# Side-chain swaps in a nanobody against BolA

An arginine sits among acidic, polar and hydrophobic neighbours on a helical surface of the target, the DNA-binding transcriptional regulator BolA from Alphaproteobacteria.

Target sequence: MKRLDKIHSILSQALKPISIKITDDSDLHVGHAEASGAGETHFRLEIISEEFTNKTRVDRERLIHSLLADEFAAGLHSISIKASSPNDN

Starting nanobody: QVQLVESGGGSVQAGGSLRLSCAASGTTSSIYEYGWFRQAPGKEREGVAALFVASGFTYYADSVKGRFTVSLDNAKNTVYLQMNSLKPEDTALYYCAAMTKSAGGSFDEAEYDYWGQGTQVTVSA

Predicted complex (target, then binder):
Amino acid sequence: MKRLDKIHSILSQALKPISIKITDDSDLHVGHAEASGAGETHFRLEIISEEFTNKTRVDRERLIHSLLADEFAAGLHSISIKASSPNDN
Amino acid sequence: QVQLVESGGGSVQAGGSLRLSCAASGTTSSIYEYGWFRQAPGKEREGVAALFVASGFTYYADSVKGRFTVSLDNAKNTVYLQMNSLKPEDTALYYCAAMTKSAGGSFDEAEYDYWGQGTQVTVSA
């Protein structure tokens, strides 16, 4: 199972998001050498969930990092997070 | 069980730098998050900086952002707090703490299971 699919499954089960979009950005971090790789190291996440209601930005990010701890241990290097509740203004 | 020992405290003039160390021993693979806290005389203890072990995610109190950096050397099980541009208001007893369960909000002291003895930092004007 690809890491994108694992991240999607983990977050969907834990947070029951109204909206979730995950992008593998690993190829955007390639230096001067043109290398084709499987990616799976750098992701962008946009997620909307009621579970973020009354949580600060730091607490929302901390929750997501906690849920993905096993993926970080297995090779996830970074994830850029935009986490909202449906009632954020 | 986890044991934490802080070091590196001392006296420094305003504008100076110090690096605190926190050596962790015991079942360190169970640690989810390290935190640095401080307590000035007559004040409540407050969170300063924290590092999530699995991801390296860090966060800071507003009063120290841009001046302090928390880091982890996994090979040595040692957490550091690099404190730059020190101010007299940074004078405090600094504690290292570790959390073995993912829970609570940021800087929630009740969620930290293990604490060091503290190391004194004194910043003179």

All structures and binding effects here are computed and would need testing at the bench. Numbering runs sequentially along each chain, without an antibody scheme. Each mutant carries one swap in the nanobody and is compared with the parent, the best design so far.

## Ser102 to Phe

Ser102 lies in CDR3, and its contacts are unknown because the starting design cannot be placed reliably on BolA. With Phe modeled here, binding appears greatly enhanced, and this mutant becomes the parent. Phe102 rests against target Arg62, Leu63 and Ser66. The ring probably supplies a broad nonpolar surface that serine lacks.

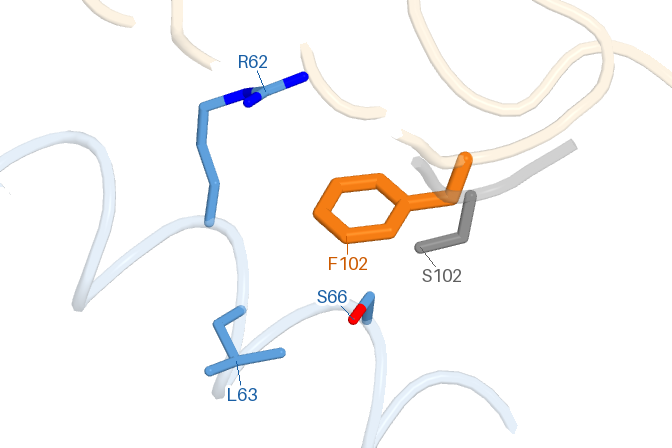
Ser102 to Phe beside target Arg62, Leu63 and Ser66, with the old side chain gray, the new one orange and target residues blue. The close-ups each come from a single predicted structure, whose polar contacts are dashed; a bond that most other predictions lack is treated as absent in the text.

## Ser106 to Thr

In CDR3, Ser106 hydrogen-bonds to target Asp59 through both backbone and side chain. Thr appears to impair predicted binding severely, so Ser stays. Thr106 keeps the backbone bond and touches target Val58, but the side-chain bond is gone. Its extra methyl may turn the hydroxyl away from the carboxylate.

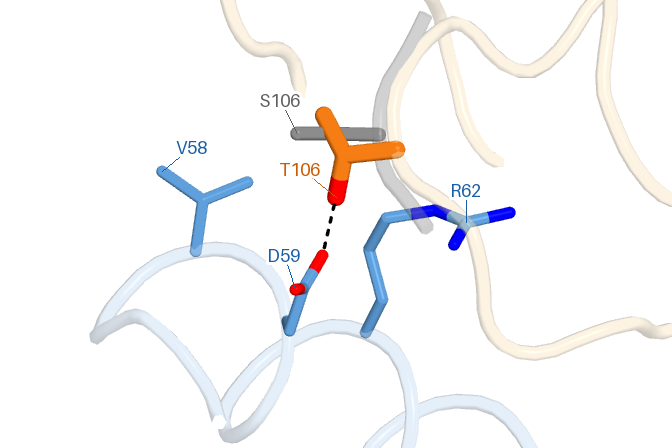
Ser106 to Thr, with target Val58, Asp59 and Arg62.

## Ser106 to Arg

The same serine, bonded to target Asp59, now becomes Arg. Versus the parent, this mutant is predicted to bind far worse, and it has no dependable pose. A positive charge might seem suited to aspartate, but the long side chain probably cannot fit where a short hydroxyl does.

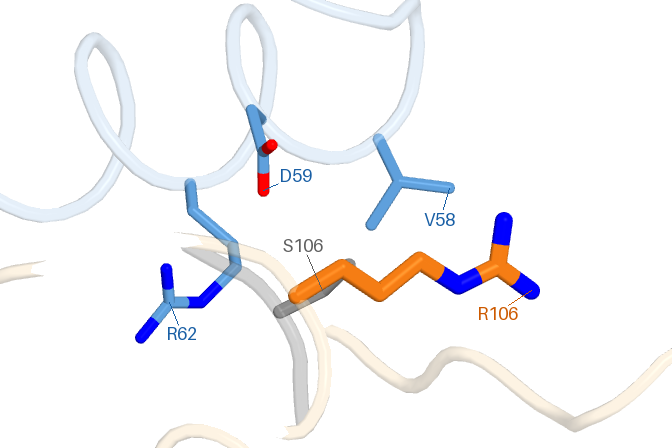
Ser106 to Arg laid onto the parent's pose, near target Val58, Asp59 and Arg62.

## Phe102 to Leu

Phe102 of CDR3 covers target Arg62, Leu63 and Ser66. The swap modeled here is Leu, and it appears to weaken binding, so Phe is kept. Leu102 retains only Ser66, although the binder's Ala103 gains a backbone hydrogen bond to Arg62. Hydrophobicity alone seems insufficient without the ring's reach.

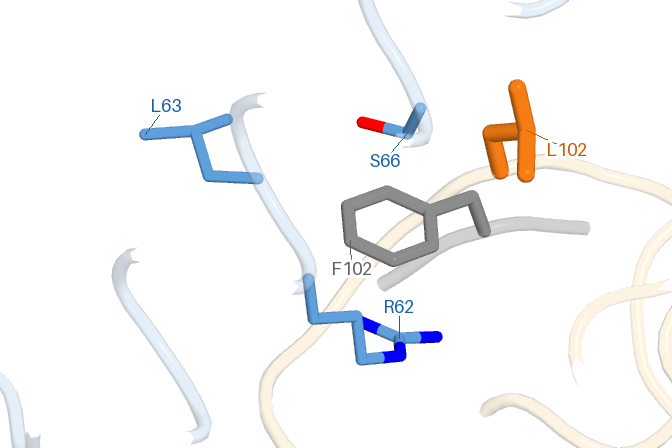
Phe102 to Leu, with target Arg62, Leu63 and Ser66.

## Tyr59 to Asp

The binder's Tyr59, in CDR2, lies against target Val58 and Arg62 and hydrogen-bonds to the latter. Asp is predicted to impair binding sharply and is dropped. No reliable complex emerges. A short carboxylate probably cannot replace the ring's packing, and nearby target acids may repel it.

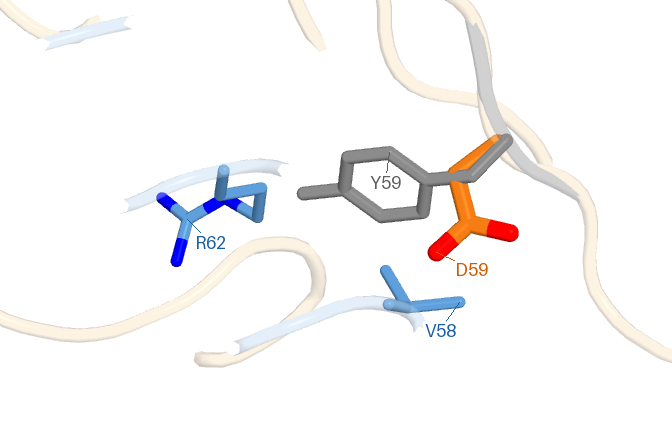
Tyr59 to Asp overlaid on the parent's pose, beside target Val58 and Arg62.

## Glu33 to Gln

Glu33 in CDR1 forms a salt bridge with target Arg62. Against the parent, the Gln mutant is computed to bind far worse, and its placement is uncertain. Gln has nearly the same size but no charge, which suggests that the charge is what matters. Glu stays.

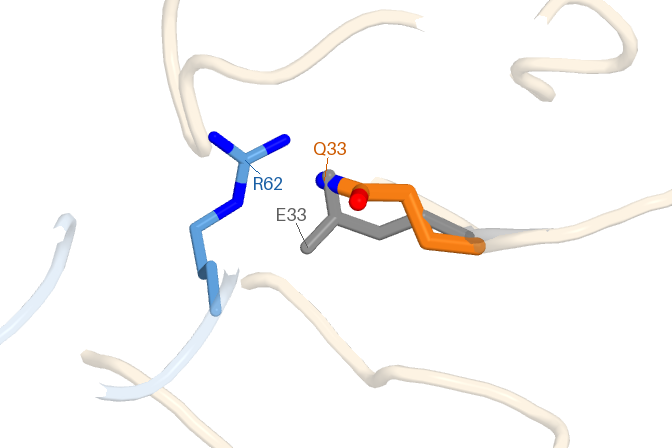
Glu33 to Gln placed on the parent's pose, with target Arg62.

## Ser55 to Lys

Ser55 in CDR2 hydrogen-bonds to target His65 and nestles against it and Phe72. When Lys is modeled, binding appears much weaker, and the parent stands. With no trustworthy pose, the likely explanation is that lysine gives up the short hydrogen bond and crowds these rings.

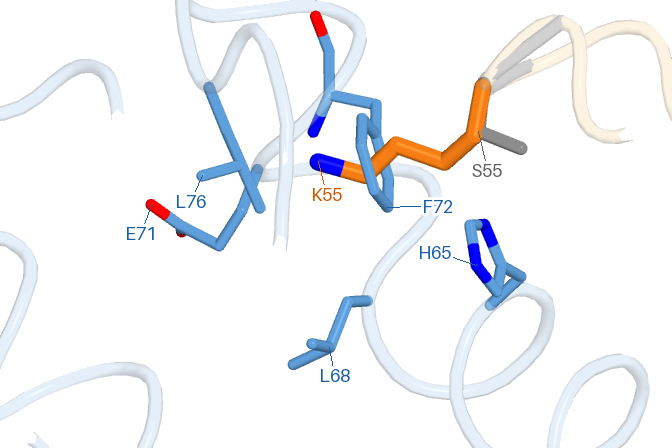
Ser55 to Lys on the parent's pose, among target residues including His65, Leu68 and Phe72.

## Phe57 to Arg

The Phe57 ring in CDR2 lies across target Glu61, Arg62 and His65. Arg appears to damage predicted binding badly, leaving no settled pose, and is not kept. Any attraction to Glu61 is probably outweighed by lost aromatic packing and a positive charge beside Arg62.

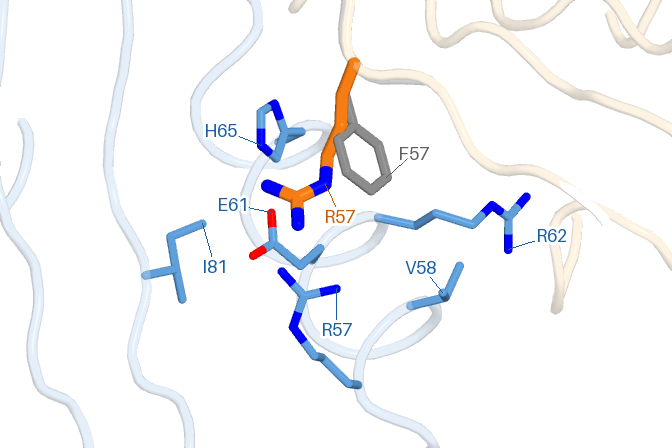
Phe57 to Arg on the parent's pose, near target residues including Glu61, Arg62 and His65.

## Gly105 to Asn

Gly105 in CDR3 hydrogen-bonds to target Arg62 through its backbone. Relative to the parent, the Asn mutant is expected to bind far worse, so Gly remains. The new contacts cannot be assigned. The loop may need a backbone shape, or a close approach, that glycine most easily allows.

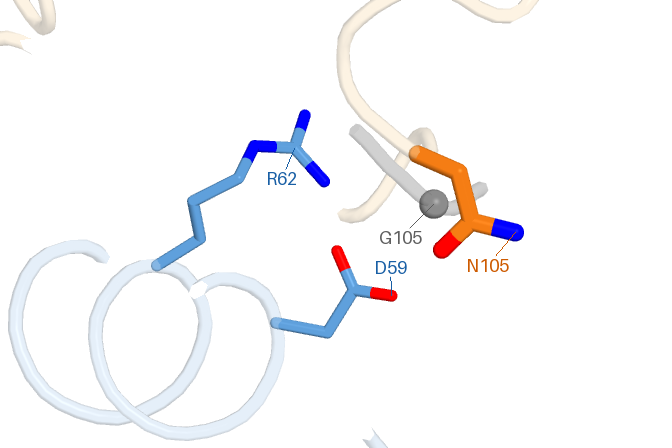
Gly105 to Asn superimposed on the parent's pose, with target Asp59 and Arg62.

## Gly104 to Arg

Neighbouring Gly104 also offers its backbone to target Arg62. This model carries Arg, which appears to impair binding greatly and is discarded. The nanobody finds no convincing position. Added bulk could distort CDR3, and the charge could be repelled by target Arg62 and Lys55.

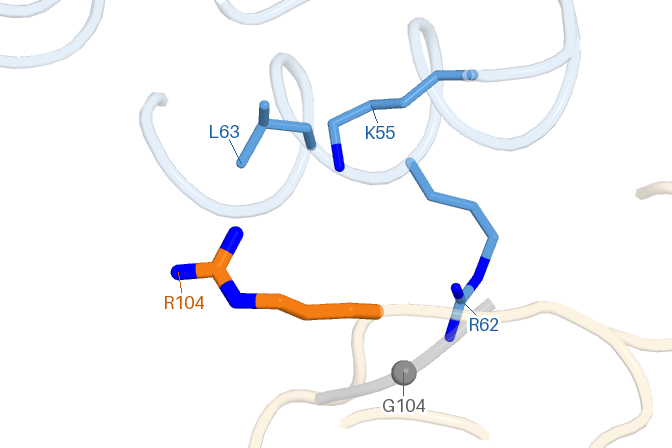
Gly104 to Arg laid onto the parent's pose, with target Lys55, Arg62 and Leu63.

## Phe52 to Leu

Phe52 in CDR2 touches target His65 and Ser66. Leu appears to improve predicted binding, and this mutant becomes the parent. Leu52 sits against Arg62 and His65, while the binder's Ala103 gains a backbone hydrogen bond to Arg62. The smaller, branched side chain may let the loops settle more closely around the arginine.

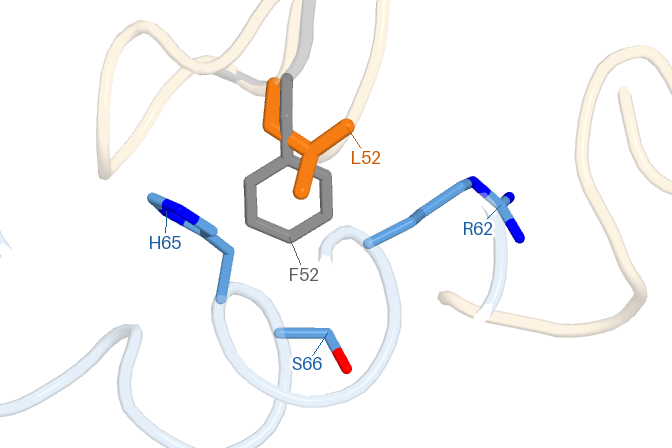
Phe52 to Leu, with target Arg62, His65 and Ser66.

## Gly105 to Tyr

In the new parent, the Gly105 backbone still bonds to target Arg62. Versus that parent, the Tyr mutant is predicted to bind far worse, with no clear docking arrangement, and is set aside. Since Asn and Tyr both fare badly, the trouble is probably the loss of glycine itself.

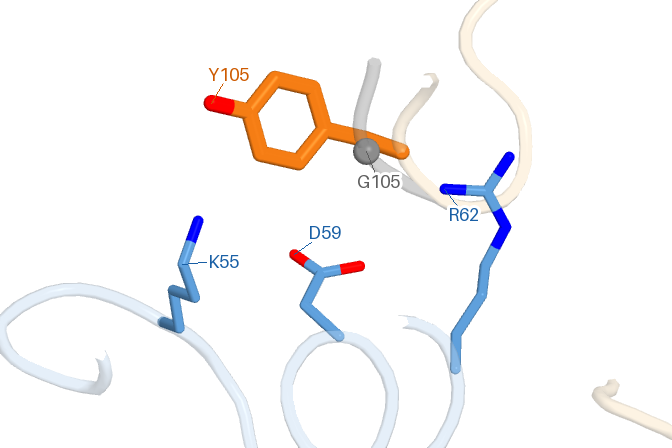
Gly105 to Tyr overlaid on the parent's pose, with target Lys55, Asp59 and Arg62.

## Tyr32 to Asp

Tyr32 in CDR1 makes no consistent contact with BolA. Modeled as Asp, it appears to enhance binding, and the swap is carried forward. Asp32 has no lasting target partner either, though the binder's Leu52 now also reaches target Ser66. The contacts do not really explain the gain, which may come indirectly from loop shape or charge.

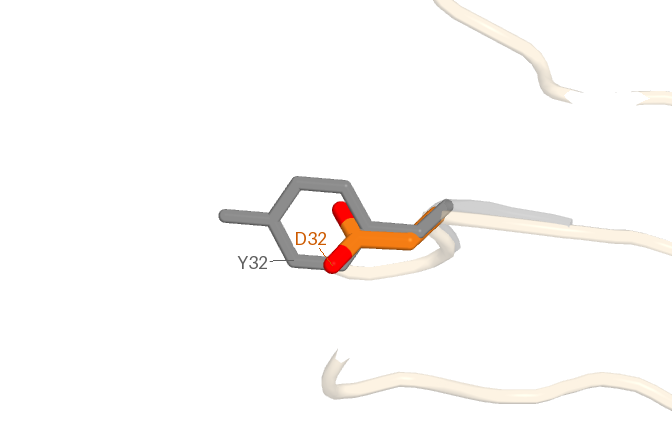
Tyr32 to Asp, with no target residue near enough to be drawn.

## Ser106 to Arg, alongside Leu52 and Asp32

Ser106 still holds target Asp59 by backbone and hydroxyl. Arg again appears to impair computed binding severely and gives no credible pose, so Ser stays. The swaps in CDR1 and CDR2 apparently do nothing to make room for it.

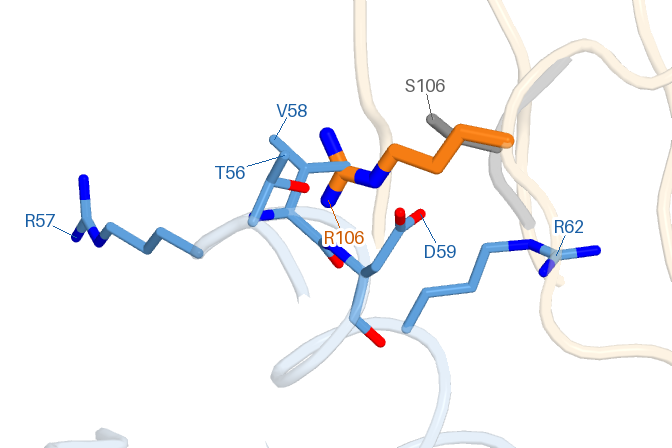
Ser106 to Arg on the current parent's pose, near target residues including Val58, Asp59 and Arg62.

## Ala54 to Phe

Ala54 in CDR2 meets target Ala69. Compared with the parent, the Phe mutant is expected to bind far worse and is dropped. Its position on BolA is unresolved. Alanines in contact imply a narrow gap, which a phenyl ring probably overfills.

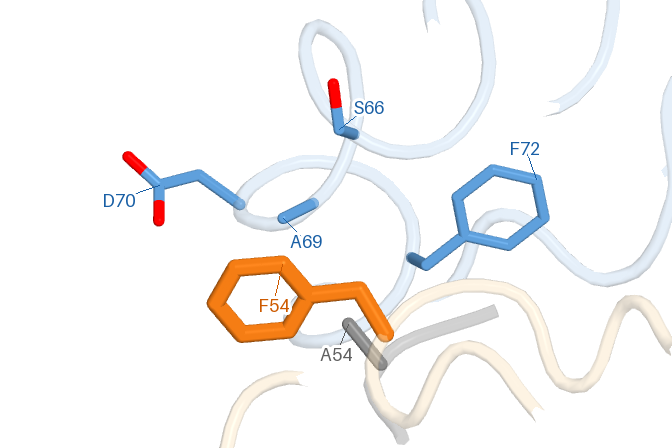
Ala54 to Phe placed on the parent's pose, with target Ser66, Ala69, Asp70 and Phe72.

## Phe57 to Tyr

Phe57 of CDR2 still spans target Glu61, Arg62 and His65. The modeled swap to Tyr appears to leave binding about the same, and the parent keeps Phe. Tyr57 preserves the packing and adds a hydrogen bond to Glu61, but the binder's Ser55 loses its bond to His65. The gain and loss may roughly cancel.

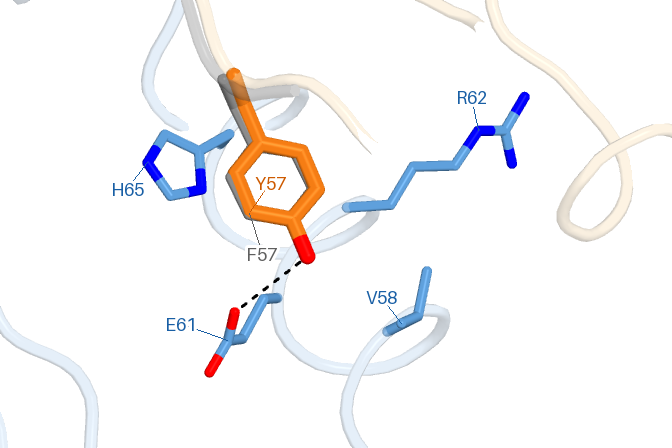
Phe57 to Tyr, with target Val58, Glu61, Arg62 and His65.

## Ala103 to Pro

Ala103 in CDR3 makes a backbone hydrogen bond to target Arg62. Pro is predicted to impair binding greatly and is not kept. Pro103 touches target Ser66 but lacks that bond. The binder's Phe102 also parts from Arg62, and its Leu52 from Ser66. Proline's constrained backbone probably reshapes the loop and disturbs its neighbours.

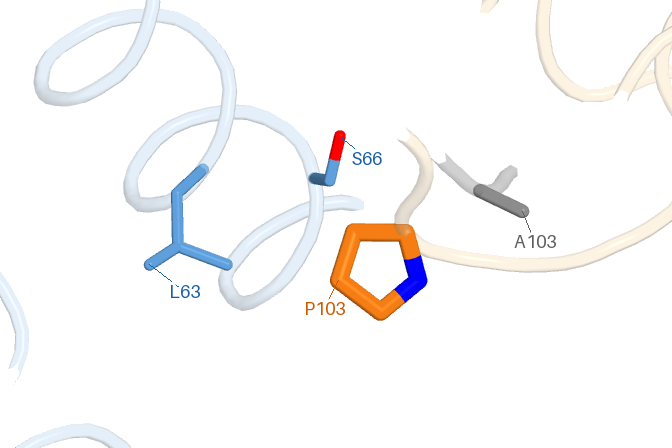
Ala103 to Pro, with target Leu63 and Ser66.

## Tyr32 to Asp, Phe52 to Leu and Ser102 to Phe together

The best design overall combines these swaps. It is predicted to bind far better than the start, and its interface is modeled with confidence.

Final nanobody: QVQLVESGGGSVQAGGSLRLSCAASGTTSSIDEYGWFRQAPGKEREGVAALLVASGFTYYADSVKGRFTVSLDNAKNTVYLQMNSLKPEDTALYYCAAMTKFAGGSFDEAEYDYWGQGTQVTVSA

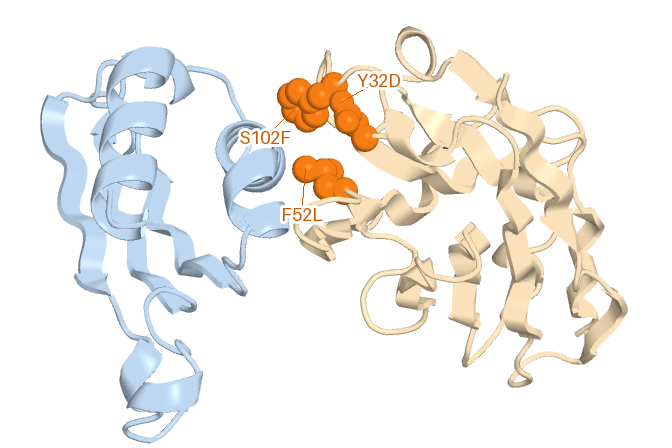
The whole final complex, with BolA pale blue, the nanobody pale orange and side chains that differ from the start as orange spheres.

## What BolA wants from a binder

The predictions favor a nanobody that surrounds target Arg62. The binder's Glu33 supplies a negative charge, Tyr59 and the backbone of Ala103, Gly104 and Gly105 supply hydrogen bonds, and Leu52, Phe57, Tyr59 and Phe102 pack around it. An aromatic ring is favored at binder positions 57, 59 and 102, with Phe and Tyr about equal at 57, whereas position 52 does better with Leu than Phe.

Elsewhere the models favor small binder residues: Ser106 for target Asp59, Ser55 for His65 and Phe72, and Ala54 for Ala69. Asp is preferred to Tyr at binder position 32, for reasons that remain unclear.

The predictions argue against neutralizing Glu33, replacing the glycines at 104 and 105, putting proline at 103, or enlarging positions 54, 55 and 106, where the last suffers even from an added methyl. Every Arg or Lys tried lowers predicted binding sharply, although these mutants do not separate the cost of charge from that of shape.